Client: The target is a peptidyl-prolyl cis-trans isomerase from a Gammaproteobacteria bacterium. What is the site like?

Consultant: It is mostly strands and loops, with a cluster of phenylalanines and leucines and several acidic side chains.

Client: Here is the target: MLAIGPNTEITMHFSLALATGEVIDSTINAKPGTFNFGDETLPETFEKLLVGLKAGDRRSYLVNGDKGFGPRRDENIQRFKAEKLRPMADEPLANGLTILFEDASGQYISGVISNLPEGDVADDYLVTVDFNHPLAGRDLHFSVEIIDVKAVAQTVSIQ

And here is the starting minibinder, of 81 residues: GRRRRFRLRVKYGLGMIQRAIERAEEVLEEIEAAMETATPEERRTLERYRRKAEKLLEQARRAKERGRPFYGYLELEEEEV

The two are predicted to dock like this:
């Protein structure tokens, strides 16, 4: 059986959970994921764990928060007046709500609301929005089941 | 009949940018399907979400091409109210 490495296509199920047990993302009960080794679809930290695995292999890993999605960074935390956020949300502002922001370049970026007190807040209340990846700094339990590993034809480059 | 509330959510998980692209494409298909039976109010909401999903899909494709930072997966939620 072919082992995962350069020039392979991988089909696998995975489950990603907080170290506390909460499942964050999973292909269980859904289609497995298919990707090529080294195509940068998977974060490097997670892809490296797959090297050498073969169809039928199952593995579980604990991934340290500093290595998975990197550490949280304070410069990714910003504050906005509540009045600016309300028209961006499709529901009342709440802690944990993800808002899609259109930045100065016109691109969307997501941020998560925190620090809201109970009840309505004044229009000029400064709401904290966290633009870090929600899993940045979190210890994660990563489980995989390798379904298939296929060779991918190597493209020959003439230099 | 019954009333439906639609919400466009961003979910986070293992950062496979190609999977994020595929989820955005699937959401656009789900929006088109929902449009077929949509009331005028539902249609206005779904049209806003279509535009956002299309922009996010374009961003994801550019991010993949340029090696830009990861972002999450789209999900269209439907709730009967």
């Amino acid at each position: 059986m072919l082992a995962i490495g350069p020039n392979t296509e991988i089909t696998m199920h995975f489950s990603l959970a907080l170290a506390t047990g909460e499942v964050i993302d999973s292909t269980i009960n859904a289609k497995p994921g298919t990707f090529n080794f080294g195509d940068e679809t998977l974060p490097e930290t997670f892809e490296k764990l797959l090297v050498g695995l073969k169809a039928g292999d199952r593995r579980s890993y604990l991934v340290n928060g500093d290595k998975g999605f990197g550490p949280r960074r304070d410069e990714n935390i910003q504050r906005f007046k509540a009045e600016k956020l309300r028209p961006m949300a499709d529901e009342p502002l709440a802690n944990g709500l993800t808002i899609l922001f259109e930045d100065a370049s016109g691109q969307y970026i997501s941020g998560v609301i925190s620090n809201l007190p109970e009840g309505d807040v004044a229009d000029d209340y400064l709401v904290t929005v966290d633009f870090n990846h929600p899993l940045a700094g979190r210890d994660l339990h990563f489980s995989v089941e390798i379904i298939d590993v296929k060779a991918v034809a190597q493209t020959v480059s003439i230099q | 009949g019954r009333r439906r509330r639609f919400r466009l959510r961003v979910k986070y998980g293992l950062g496979m940018i190609q999977r994020a692209i595929e989820r955005a494409e699937e959401v656009l298909e789900e929006i088109e399907a929902a449009m077929e039976t949509a009331t005028p109010e539902e249609r206005r909401t779904l049209e806003r979400y279509r535009r956002k999903a299309e922009k996010l899909l374009e961003q994801a494709r550019r991010a993949k091409e340029r090696g830009r930072p990861f972002y999450g997966y789209l999900e269209l939620e439907e709730e009967e109210v």

Consultant: A binder loop sets L14 into the hydrophobic cluster, while the binder's second helix runs past target D90, E102 and Y108. All structures and binding outcomes here are computed, not measured.

Client: The first mutant changes the binder by M16I, T45R and Y49F. In the loop, M16 touches target F35, T41 and L42. In the second helix, T45 has no stable contact and Y49 hydrogen-bonds to target D90.

Consultant: The set is predicted to be harmless but no better, so the start remains the running best. I16 trades target F35 for F14, R45 bonds to the backbone of target D90, and F49 rests against D90 without a hydrogen bond. Gains and losses may cancel.

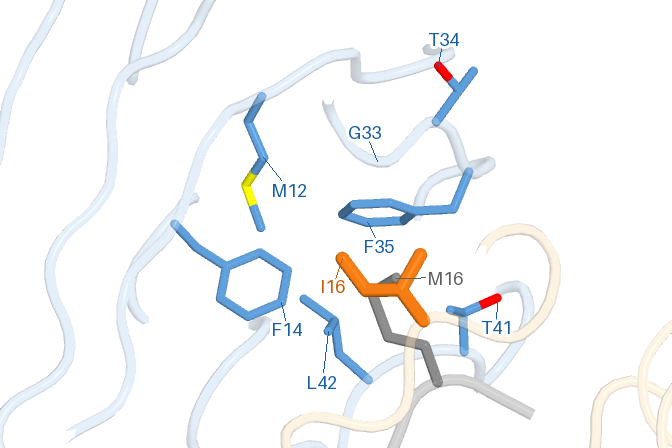
M16I near target F14, F35, T41 and L42, with the old side chain gray, the new one orange and target residues blue. These views use one predicted model apiece and draw its polar contacts as dashes; the description keeps to bonds found in a majority of the models.

Client: What about G72M, where a glycine in the second strand makes no lasting contact?

Consultant: It is predicted to improve binding and joins the running best. M72 grazes target L100, Y108 and S110, perhaps filling space that glycine leaves empty.

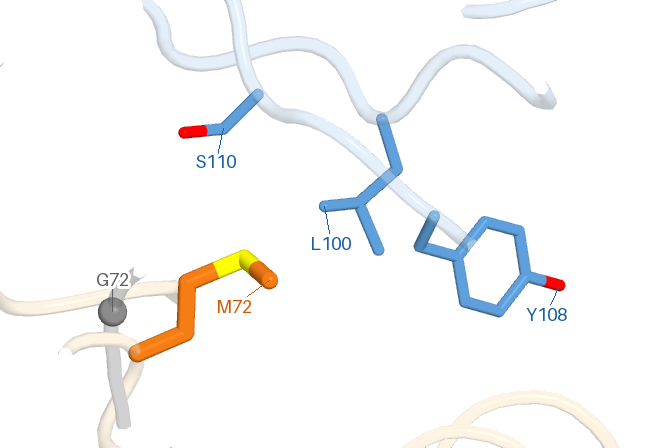
G72M with target L100, Y108 and S110.

Client: And M16I alone? M16 now lies against target F14, G33, F35 and T41.

Consultant: Affinity is expected to stay about level, and the change is not kept. Isoleucine meets the same residues, suggesting that either hydrophobic shape fits.

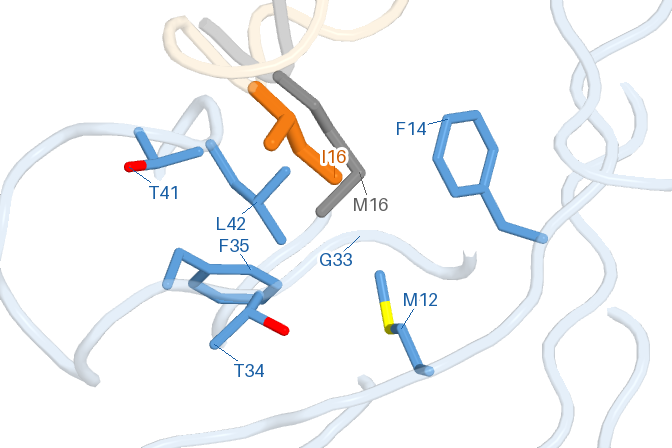
M16I with target F14, G33, F35 and T41.

Client: Next come G13T, L56M and R66H. Loop residue G13 brushes target D25, F69 and H133. In the second helix, L56 leans on target Y108 and R66 has no regular partner.

Consultant: This mutant is predicted to be severely damaging and is dropped. It has no reliable placement on the target, so contacts cannot explain why. Threonine might strain the loop, but no change is isolated.

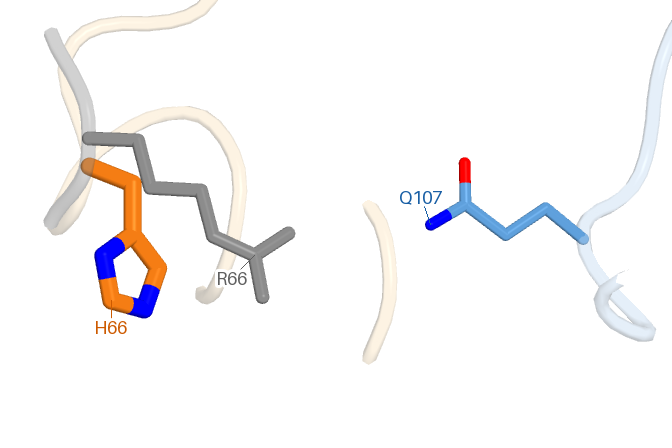
R66H near target Q107, with the mutant overlaid on the earlier pose.

Client: How about Y12W, M16F and M72E? Y12, in the first strand, hydrogen-bonds to target S110 and touches H133 and P134. M16 sits by target F14 and F35, and M72 skims L100, Y108 and S110.

Consultant: They are expected to reduce affinity and are set aside. W12 bonds to target T98 and adds V112, E72 bonds to target S110, and F16 trades target G33 and F35 for L42. The larger rings may fit awkwardly, or the glutamate may be costly to shield from water.

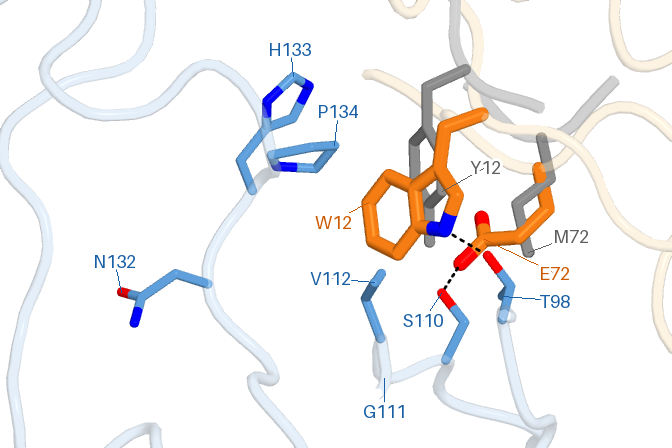
Y12W and M72E with target T98, S110, V112, H133 and P134.

Client: Take Y12M with K55F. Y12 contacts target S110, H133 and P134. K55, in the second helix, forms a salt bridge with target E102, bonds to the G106 backbone and lies against Y108.

Consultant: The pair is predicted to impair binding greatly and is discarded. No dependable bound arrangement emerges. Phenylalanine cannot supply lysine's charge or hydrogen bond, though either change could be responsible.

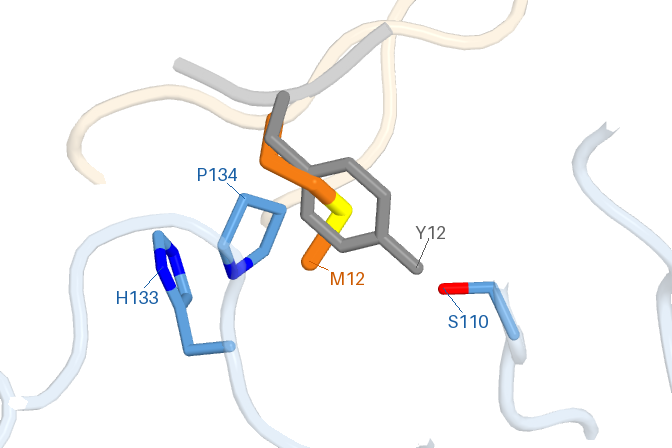
Y12M with target S110, H133 and P134.

Client: What of L14N, E22Q and Q59L? L14 nestles among target F14, L16, L42, F46 and F142, its backbone bonded to D25. E22, in the first helix, grazes target K31. Q59, in the second, touches target Q107 and Y108 and bonds to the latter's backbone.

Consultant: They are expected to reduce affinity sharply, so none is kept. The binder's position becomes uncertain. A polar asparagine in that oily pocket is a plausible cause, as is losing the Q59 hydrogen bond.

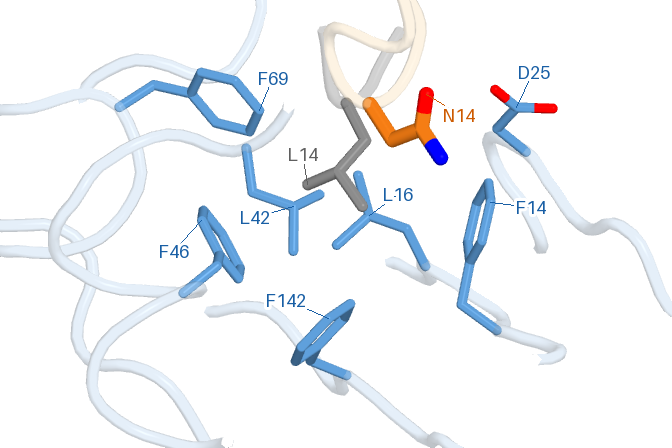
L14N among target F14, L16, L42, F46 and F142.

Client: Consider R19D, E22K and K55E. R19, in the first helix, pairs with target D25 and touches T27. E22 brushes target K31, and K55 engages target E102, G106 and Y108.

Consultant: These charge reversals are predicted to be very harmful and are rejected. The modelled complex is unreliable, but each new charge could face a like charge on the target, suggesting repulsion.

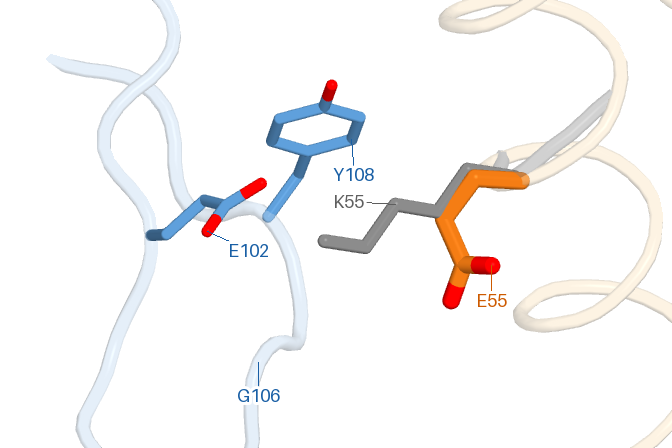
K55E near target E102, G106 and Y108, with the mutant overlaid on the earlier pose.

Client: And M16I, E22D and Y49F? M16 touches target F14, G33, F35 and T41, E22 just reaches target K31, and Y49 bonds to target D90.

Consultant: Together they are predicted to be advantageous, and all enter the running best. I16 keeps the same neighbors, D22 has no stable contact, and F49 touches target D90 without bonding. Binder Y12 settles against target S110, while binder Y73 loses a hydrogen bond to target D25. These contacts do not clearly explain the gain.

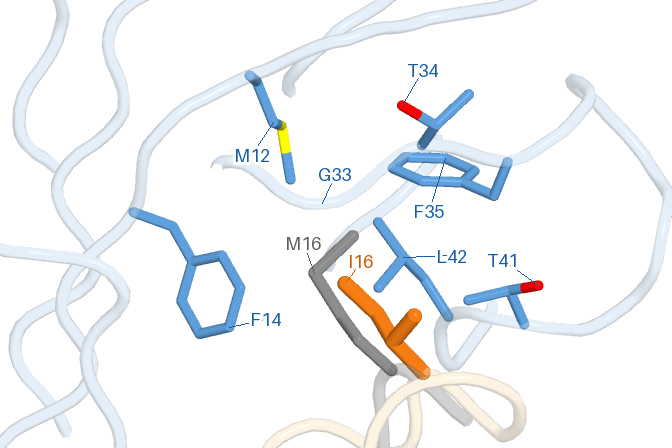
M16I beside target F14, G33, F35 and T41.

Client: What does Y12M do alone? Y12 now rests against target T98, S110 and P134.

Consultant: It is predicted to be tolerated without benefit, so tyrosine stays. M12 touches target H133 and P134, while binder G13 and Y73 gain hydrogen bonds to target H133 and D25, respectively. This points to K55F as the likelier problem in the earlier pair.

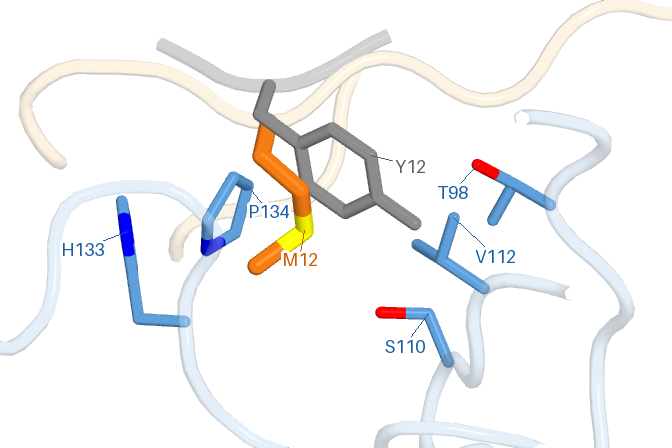
Y12M with target T98, S110, H133 and P134.

Client: Now I16G and Y71F, both in loops. I16 covers target F14, G33, F35 and T41, and Y71 touches target H133.

Consultant: This mutant is predicted to impair binding and is not retained. G16 makes a backbone hydrogen bond with target T41, and F71 shifts to target P43 and F69. These may not make up for the hydrophobic side chain lost at 16.

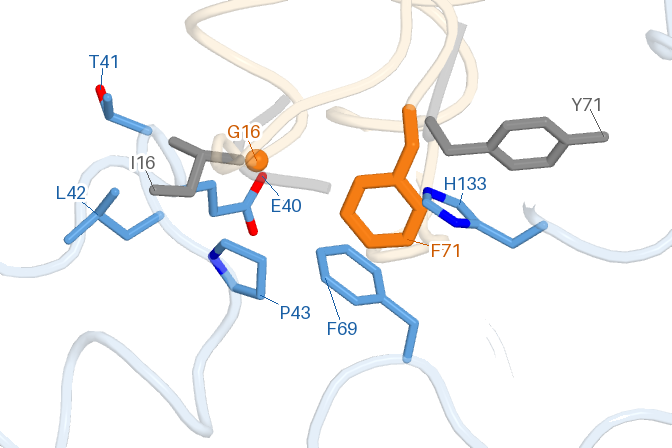
I16G and Y71F near target T41, P43, F69 and H133, with the old binder overlaid on the new pose.

Client: How do K55Y and Q59N fare? K55 contacts target E102, G106 and Y108, and Q59 contacts target Q107 and Y108.

Consultant: They are predicted to be highly damaging, and the running best stands. No trustworthy placement results. Tyrosine cannot form the salt bridge, and the shorter asparagine may not reach the target's backbone.

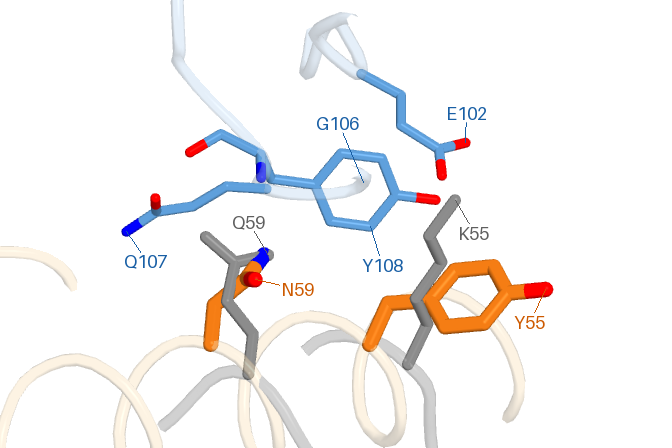
K55Y and Q59N with target E102, G106, Q107 and Y108.

Client: What about A24L, T45R and R66K? None of these helix residues consistently touches the target.

Consultant: The combination is expected to enhance affinity and becomes the running best. Of the three, only R45 reaches the target, lying against D90 and bonding to its backbone. That may help, but T45R also appears in the neutral first mutant, so it cannot take sole credit.

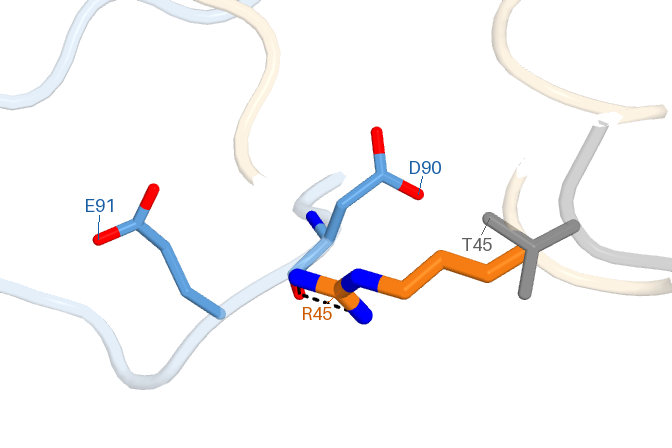
T45R with target D90 and E91.

Client: Then R9E and G13L? R9, in the first strand, forms a salt bridge with target E91, and G13 brushes target D25 and F69.

Consultant: The pair is predicted to be helpful, and both carry forward. E9 loses contact, but binder R5 takes over the bridge to target E91. L13 rests against target D25, and binder L14 gains target F69. A snugger loop and a replacement bridge could account for the gain.

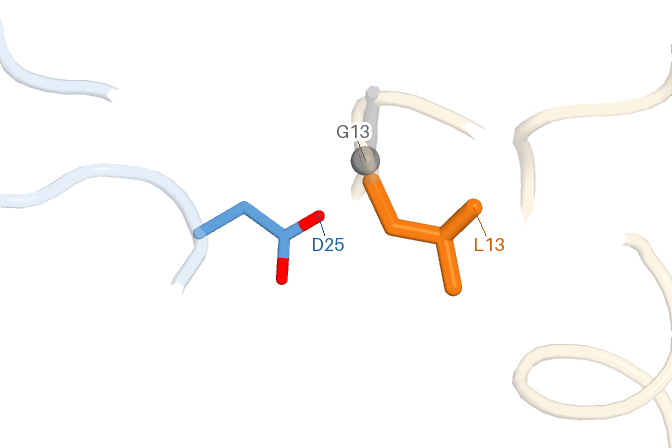
G13L beside target D25.

Client: Take F49I, K55S and L56M. F49 touches target D90, K55 engages target E102, G106 and Y108, and L56 also meets Y108.

Consultant: This is expected to reduce affinity substantially and is dropped. I49 loses contact and S55 keeps only target Y108, although M56 adds target L100. Binder R45 and R48 also lose their bridges to target E91 and D90, suggesting that the helix loses much of its charge pairing.

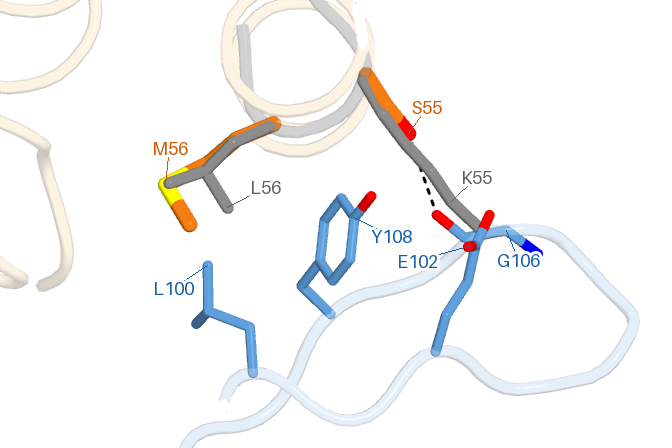
K55S and L56M with target L100, E102, G106 and Y108.

Client: And L13G, R19W and R45V? L13 touches target D25, R19 pairs with that same aspartate, and R45 bonds to target D90 and bridges to E91.

Consultant: They are predicted to be very harmful, so none stays. G13 only skims target D25 and F69, W19 grazes target T27 and K31, and V45 has no partner. Binder R5 loses its bridge too. Removing positive charges beside target acids probably contributes.

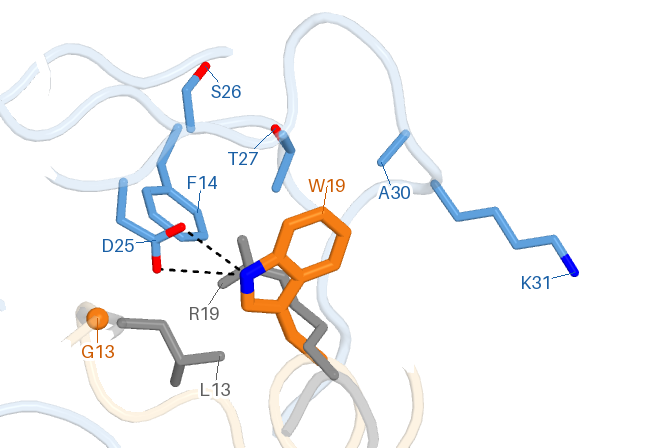
R19W and L13G with target D25, T27 and K31.

Client: What about L14V and K55Y? L14 fills the target's hydrophobic pocket, and K55 holds target E102, G106 and Y108.

Consultant: This mutant is predicted to impair binding severely and is rejected. V14 retains target F14, L16 and D25 but loses L42, P43, F46, F69 and F142. Y55 keeps only target Y108. Valine seems too short and tyrosine lacks the charge, though their effects cannot be separated.

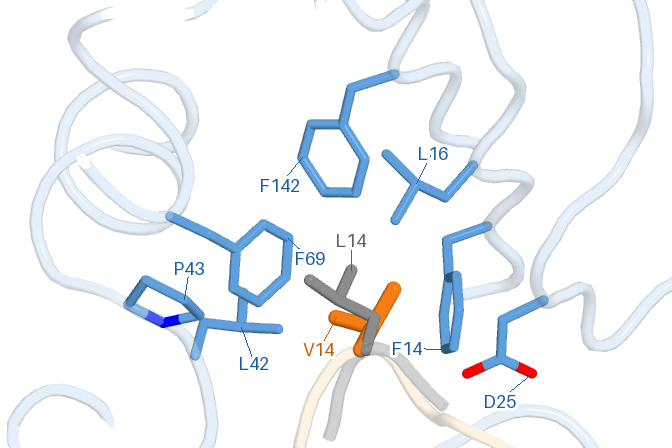
L14V among target F14, L16, D25, L42 and F142.

Client: Which design is best overall?

Consultant: The one carrying R9E, G13L, M16I, E22D, A24L, T45R, Y49F, R66K and G72M. It is predicted to bind far better than the start, with a confidently modelled interface: GRRRRFRLEVKYLLGIIQRAIDRLEEVLEEIEAAMETATPEERRRLERFRRKAEKLLEQARRAKEKGRPFYMYLELEEEEV

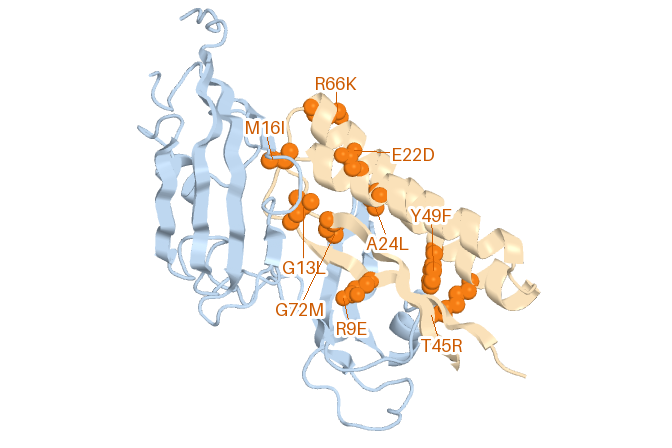
The final complex, with the target pale blue, the binder pale orange and side chains that differ from the start as orange spheres.

Client: So what does this target want from a binder?

Consultant: The predictions favor a hydrophobic loop, with leucine at binder position 14 reaching target F46 and F142, isoleucine or methionine at 16, and leucine at 13, at least alongside E9. They also favor positive charges facing the target's acids: binder R19 at D25, binder R5, R45, R48 and K52 around D90 and E91, and binder K55 at E102. Against target Y108, binder L56 supplies a nonpolar surface and Q59 a hydrogen bond. Methionine is favored over glycine at 72, while 12 accepts tyrosine or methionine.

Most warnings come from combined changes, so they are inferences. The predictions argue against a shorter or polar residue at 14, glycine at 16, and replacing R19 or Q59. Most consistently, they argue against replacing K55, since every mutant that does so is expected to reduce affinity greatly.